# A nanobody against a bacterial DUF433 domain-containing protein

The target is a DUF433 domain-containing protein from bacteria: MRDKELLERITIDSRVMARKPVIRGTWLTAEYILNLLANGATKEEILEEYKGFTQEDICACILFASKALRKRH

The starting nanobody, numbered sequentially along its chain: QVQLVETGGGLVQAGGSLRLSCAASGNISNIFRVGWYRQAPGKQRELVAAIISPGITDYADSVQGRFTISRDNAKNAVYLQMNSLTPEDTAVYFCNARSGKGYYLSGAEEYWGQGTQVTVSS

Every structure and binding outcome here is a computed prediction, and nothing has been measured.

## CDR3 and CDR2

Were the binder to carry V34T and Y104R, how would it fare against the reference, the best design so far? Likely on par, so the starting design stays. Position 34 in CDR1 has no lasting target contact either way. In CDR3, Y104 rests on target T26 and hydrogen-bonds to the K51 backbone, whereas arginine only grazes that area. Binder Y103 also loses its bond to the target's Y50 backbone, which suggests these bonds are dispensable.

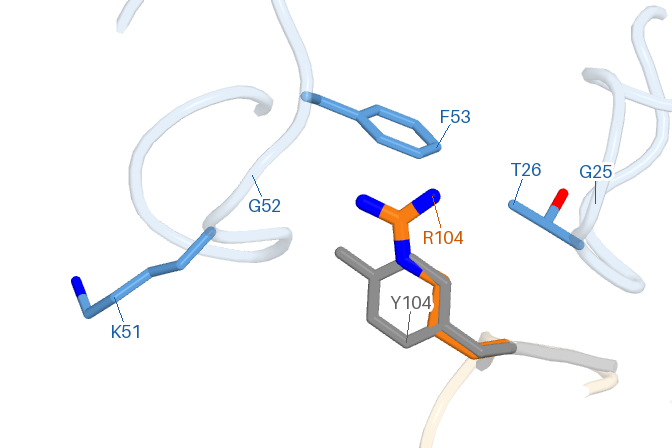
Y104R near target G25, T26 and K51 to F53, with the old side chain gray, the new one orange and target residues blue. Each close-up shows one of several predicted models, with close polar atoms joined by dashes; the discussion ignores those that don't recur across predictions.

Is the combination A50I, I52S, D58E and Y103R neutral for binding? No, it is predicted to be very detrimental, and the binder cannot be reliably placed. In the reference, Y103 nestles among target T26, W27, L28, Y50 and F53, while CDR2 positions 50, 52 and 58 border target M17. A charge in the first, largely hydrophobic patch, or a small serine against M17, could each be costly.

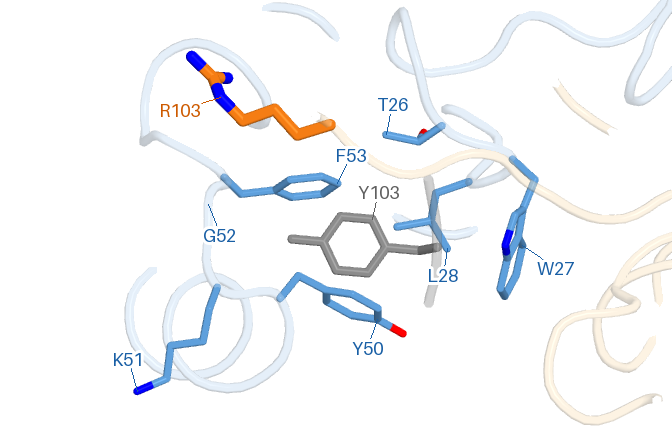
Y103R laid onto the earlier design's pose, among target T26 to L28 and Y50 to F53.

Do A50N, I56V, R98D and Y103N make a better binder? No, the prediction is far worse, with no dependable complex. Asparagine offers little of the nonpolar surface of Y103, and R98D reverses a CDR3 charge beside target R15. The CDR2 substitutions alter contacts with target M17 too, so the cause is not isolated.

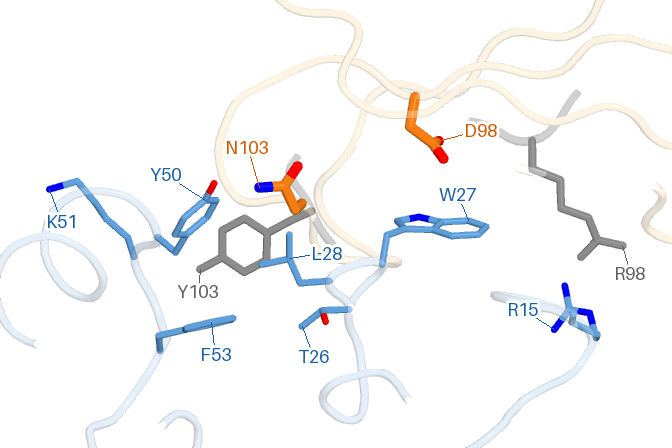
Y103N and R98D with target R15, T26 to L28, Y50, K51 and F53.

How would a binder with I52L, I56A, Y103I and Y104R compare? Likely better, and all four substitutions enter the reference. L52 keeps the contact with target V16 and M17, while A56 only brushes M17 and K20 and leaves T29. I103 still lies against target T26, L28, Y50 and F53 and retains the backbone pairing with W27, so an aliphatic side chain apparently serves here. R104 rests on T26 and bonds to the target's G52 backbone instead of K51.

Elsewhere, binder P54 gains contact with target W27, D58 trades its R19 salt bridge for a hydrogen bond to the A18 backbone, and Y59 loses its backbone bond to R19. No single substitution can be credited.

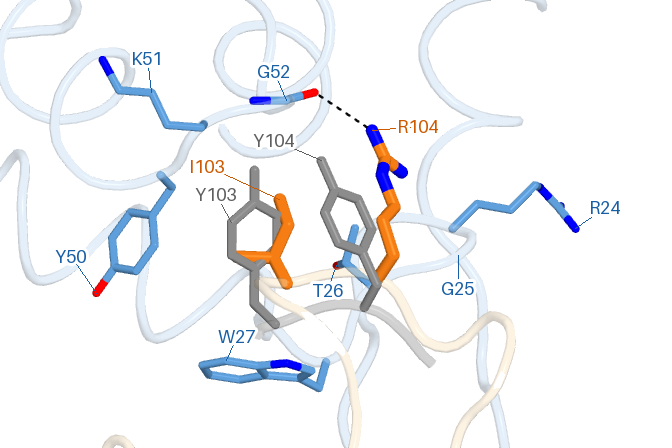
Y103I and Y104R beside target R24 to W27 and Y50 to G52.

Are S53V and I103R a neutral pair? No, they are expected to be highly detrimental, and the binder's placement becomes uncertain. S53 in CDR2 only skims target W27. Arginine again puts a charge where I103 meets L28 and the target's aromatic rings, a plausible cause, although valine may contribute.

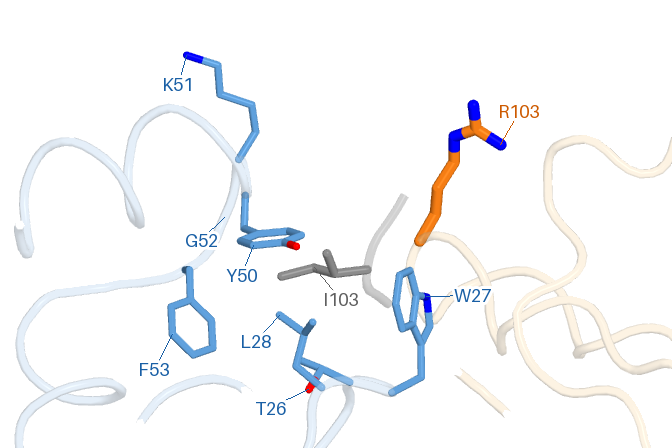
I103R superimposed on the earlier pose, with target T26 to L28 and Y50 to F53.

Do L52M and A56Y improve the binder? No, it is modelled as much worse, without a trustworthy arrangement. Methionine replaces the branched leucine against target V16 and M17 with a more flexible chain. Tyrosine may crowd M17 and K20, where both isoleucine and alanine have fitted.

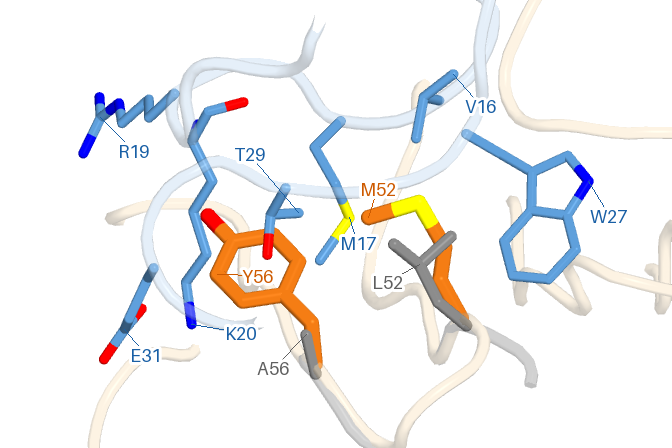
L52M and A56Y overlaid on the earlier pose, near target V16, M17, R19, K20, W27, T29 and E31.

## The surroundings of target W27 and R15

Were the binder to carry G100A and S106E, how would it fare? Likely better, and both join the reference. Neither CDR3 position had a steady target contact; now A100 lightly touches target W27, while E106 still has none. The contacts hardly explain the gain, though replacing glycine may stiffen the loop.

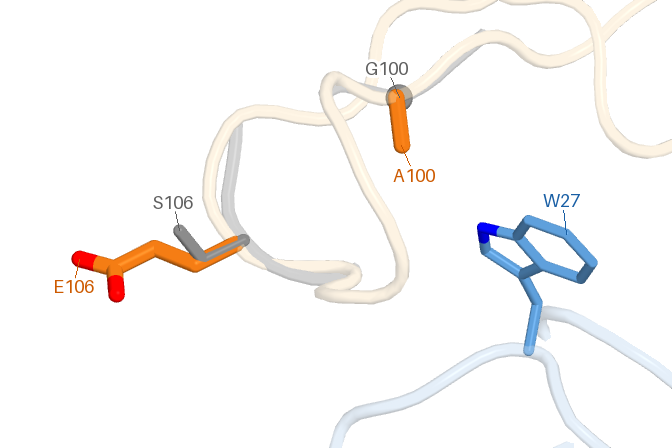
G100A and S106E, shown with target W27.

Is it neutral to introduce F32K, S53G, D58A and R98K? No, the predicted harm is large, and no reliable complex emerges. F32K replaces the CDR1 ring lying against target W27 with a charged chain, and S53G trims a lesser contact there. Alanine cannot make the bond from D58 to the target's A18 backbone, and lysine may not reproduce that from R98 to the R15 backbone.

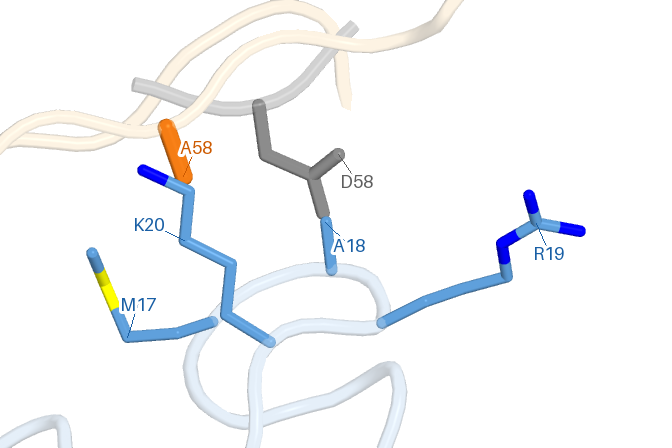
D58A beside target M17, A18, R19 and K20.

Do R33W and L105W make this a better binder? No, a far worse one by prediction, with its position unresolved. R33 in CDR1 lies on target V16 and hydrogen-bonds to its backbone. L105 in CDR3 sits among target R15, V16, G25, T26 and W27, pairing its backbone with G25. Tryptophan may be too bulky for either site.

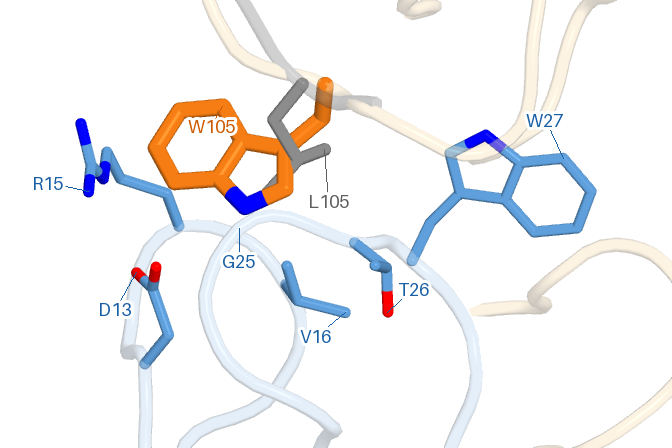
L105W among target D13, R15, V16 and G25 to W27.

How would the binder do with F32L, S53E, R98L and L105I? Likely far worse than the reference. L32 still contacts target W27, but E53 has no steady partner. L98 meets W27 and gives up the bond to the R15 backbone, while I105 keeps the G25 pairing but no longer reaches R15. Although binder D58 gains a bond to the target's R19 backbone, releasing R15 on both sides may outweigh it.

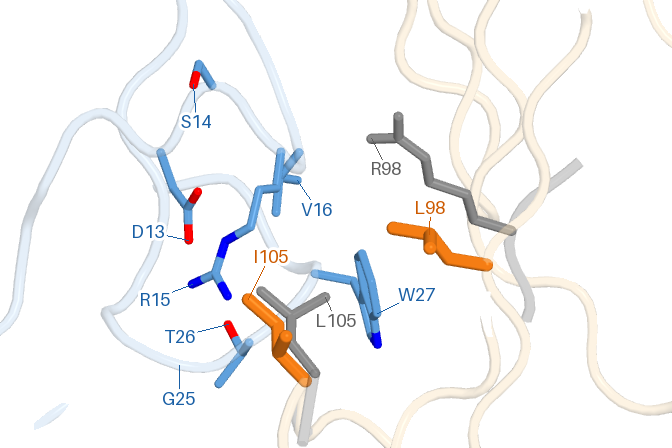
L105I and R98L with target D13 to V16 and G25 to W27.

## The target's V16–K20 and G25–W27 stretches

Are Y59W and L105F neutral for binding? No, they are computed to be strongly detrimental, leaving no credible docked structure. In this reference, Y59 in CDR2 again bonds to target R19 through its backbone, which tryptophan could in principle preserve. That points tentatively to phenylalanine fitting poorly between target V16 and W27.

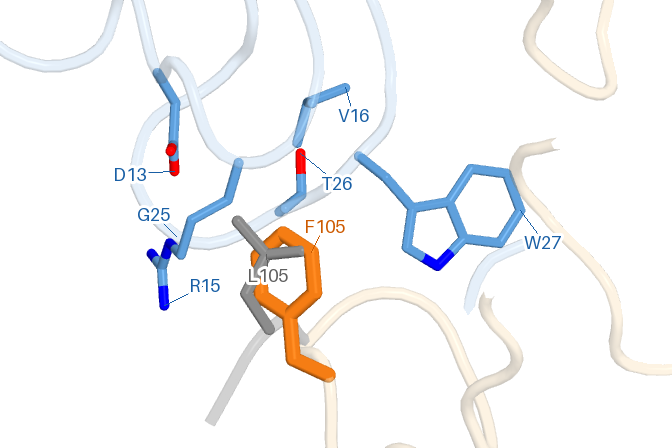
L105F near target D13, R15, V16 and G25 to W27.

Do L52T, S53F, I103Y and R104H yield a better binder? No, a much worse one is expected, and its placement is unreliable. Y103 worked in the starting design, so its return is an unconvincing cause on its own. Threonine offers less nonpolar surface to target V16 and M17, phenylalanine adds bulk near W27, and histidine may not reach the target's G52 backbone.

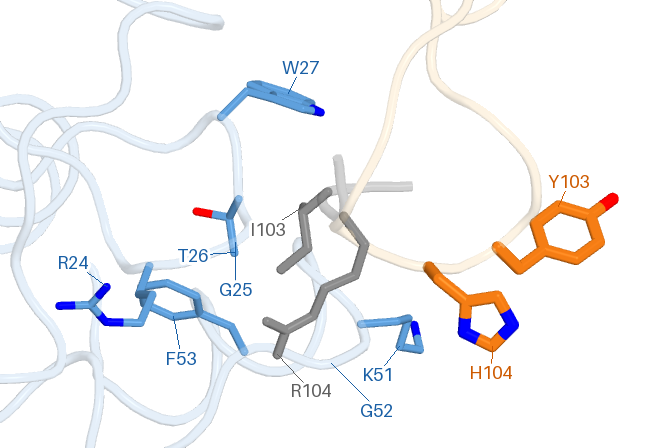
I103Y and R104H laid over the earlier pose, with target R24 to W27 and K51 to F53.

Were D58F and L105R introduced, how would the binder fare? Likely far worse, with no convincing complex. Phenylalanine might still touch target M17, but its side chain cannot hydrogen-bond to A18. Arginine brings a positive charge into the snug leucine site beside target R15, where repulsion is plausible.

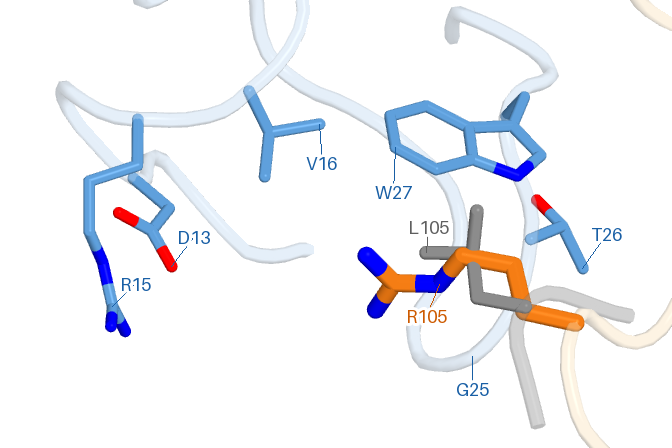
L105R alongside target D13, R15, V16 and G25 to W27.

Is the set R33Y, P54A, T57V and L105I neutral? No, it is predicted to be severely detrimental. Y33 meets target M17 and loses the arginine's hold on V16. In CDR2, A54 leaves target W27 and only grazes target Y32, while V57 lacks the backbone bond that T57 makes to K20. I105 retains G25, T26 and W27 but loses R15 and V16, again suggesting that isoleucine's earlier branching limits its reach.

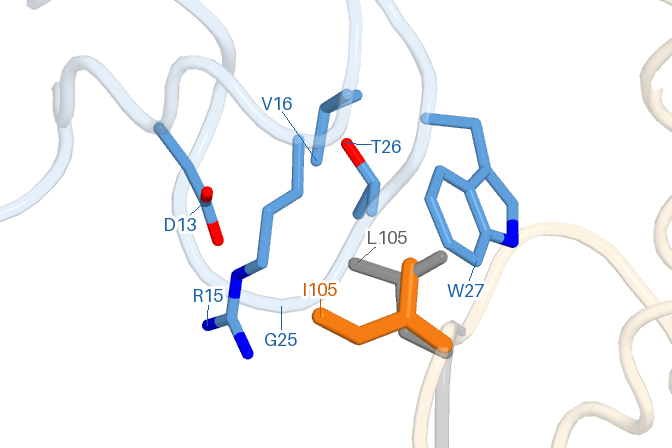
L105I with target D13, R15, V16 and G25 to W27.

Do L52T, D58N, A100H and L105Y improve on the reference? No, the computed result is far worse, and the binder finds no clear position. Tyrosine is another ring in the L105 site, and histidine adds bulk near target W27. Threonine shrinks the contact with target V16 and M17, while asparagine removes a negative charge near R19. Any of these could matter.

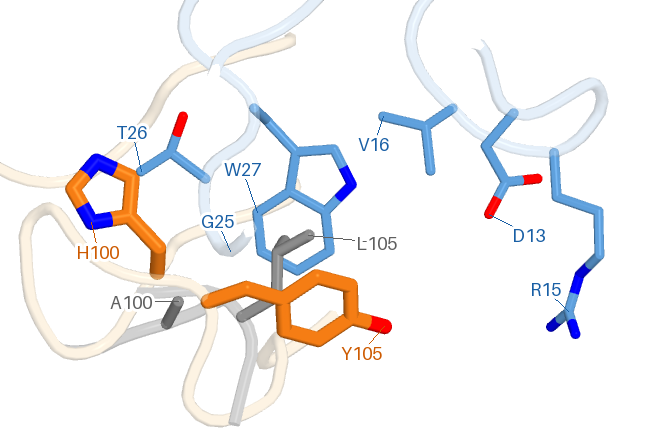
L105Y and A100H near target D13, R15, V16 and G25 to W27.

## CDR2 and the neighbouring loops

How would the binder fare with L52W and R98I? Likely much worse, with no dependable placement. Tryptophan may overfill the space against target V16 and M17 that suits leucine and isoleucine. I98 has no side-chain donor for the target's R15 backbone, so the trial changes both shape and hydrogen bonding.

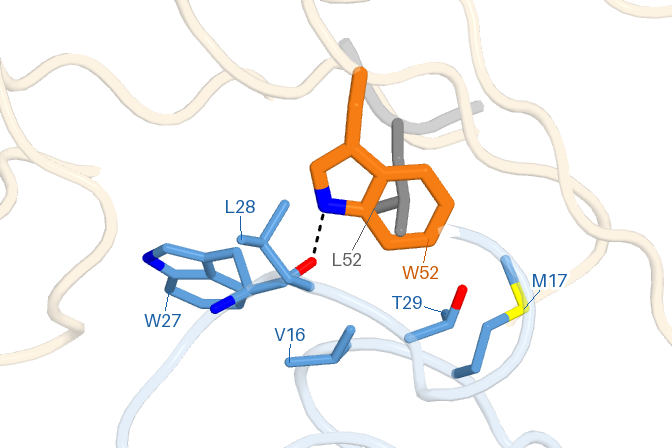
L52W beside target V16, M17 and W27 to T29.

Are T57E and R104L neutral substitutions? No, a large loss is predicted, and the arrangement is uncertain. T57 bonds to target K20 through its backbone, so these contacts do not explain any harm from glutamate. Leucine might rest on target T26 but cannot bond to the nearby backbone, as Y104 and R104 can. The first trial loses that bond without apparent cost, however, so this explanation is weak.

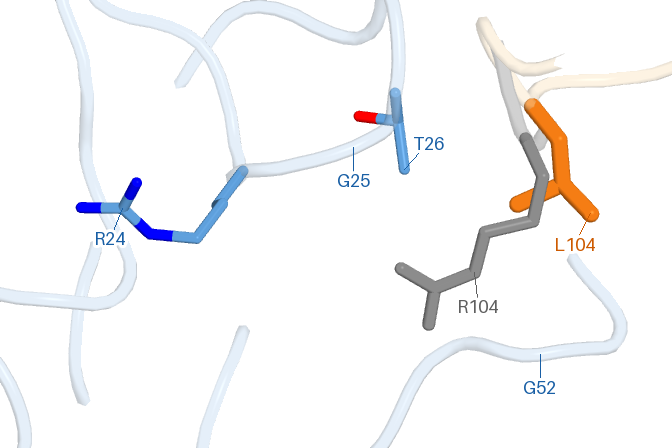
R104L with target R24, G25, T26 and G52.

Do F32Y, R33Y, P54K and Y59F make a better binder? No, it is expected to be far worse, with no well-defined complex. The substitutions at 32 and 59 only add or remove a hydroxyl. Likelier causes are losing the R33 bond to target V16 and placing lysine where proline lies against target W27 and Y32.

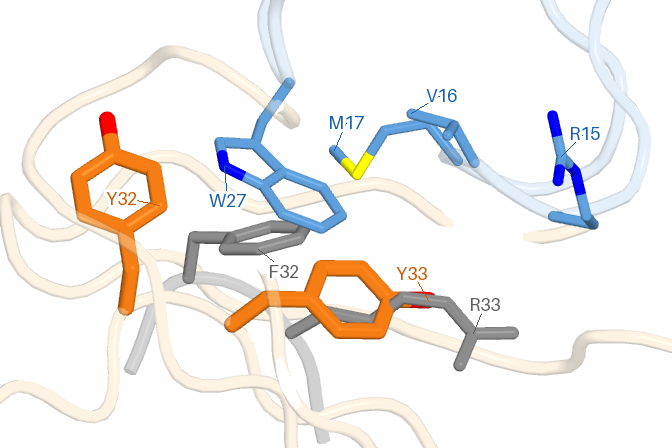
R33Y and F32Y near target R15, V16, M17 and W27.

Were the binder to carry L52R, P54W, I103Y and R104T, how would it compare? Likely far worse, and it cannot be placed with confidence. Arginine puts a charge against nonpolar target V16 and M17, and tryptophan may crowd target W27 and Y32. Threonine is probably too short to reach the target's G52 backbone, while Y103 has been accommodated before.

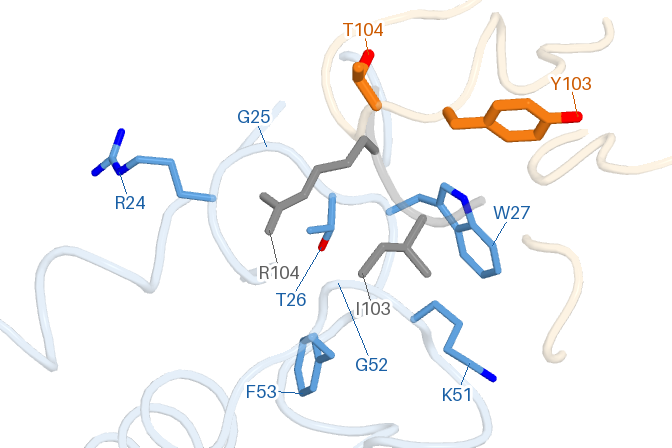
I103Y and R104T placed on the earlier pose, among target R24 to W27 and K51 to F53.

## The whole interface

The best design carries I52L, I56A, G100A, Y103I, Y104R and S106E. It is predicted to bind far better than the start, with moderate confidence in its interface.

Its sequence is: QVQLVETGGGLVQAGGSLRLSCAASGNISNIFRVGWYRQAPGKQRELVAAILSPGATDYADSVQGRFTISRDNAKNAVYLQMNSLTPEDTAVYFCNARSAKGIRLEGAEEYWGQGTQVTVSS

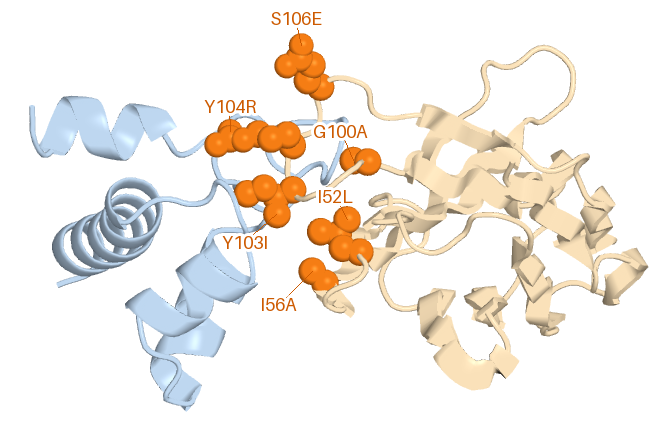
The final complex, with the target pale blue, the binder pale orange and side chains that differ from the start as orange spheres.

The predictions favor a CDR3 that pairs its backbone with target G25 and W27, through binder positions 105 and 103. Position 103 suits isoleucine or tyrosine against target T26, L28, Y50 and F53. Position 105 suits leucine, which reaches target R15 and V16; every variant replacing it fares far worse, though none changes it alone. Arginine or tyrosine serves at 104, beside target T26.

Around this core, the models favor leucine or isoleucine at binder position 52 against target V16 and M17, with binder F32 and P54 against target W27. Binder R33, R98 and D58 supply hydrogen bonds to the target backbone at V16, R15 and A18, respectively. Binder T57 and Y59 hold target K20 and R19 through backbone bonds, and framework D61 forms a salt bridge with R19.

The predicted gains include alanine at binder positions 56 and 100. The choices to avoid appear to be charged or small polar side chains at 52 and 103, rings or arginine at 105, tryptophan at 52, and replacements for R33 and R98. Because every trial combines substitutions, each of these preferences remains an inference.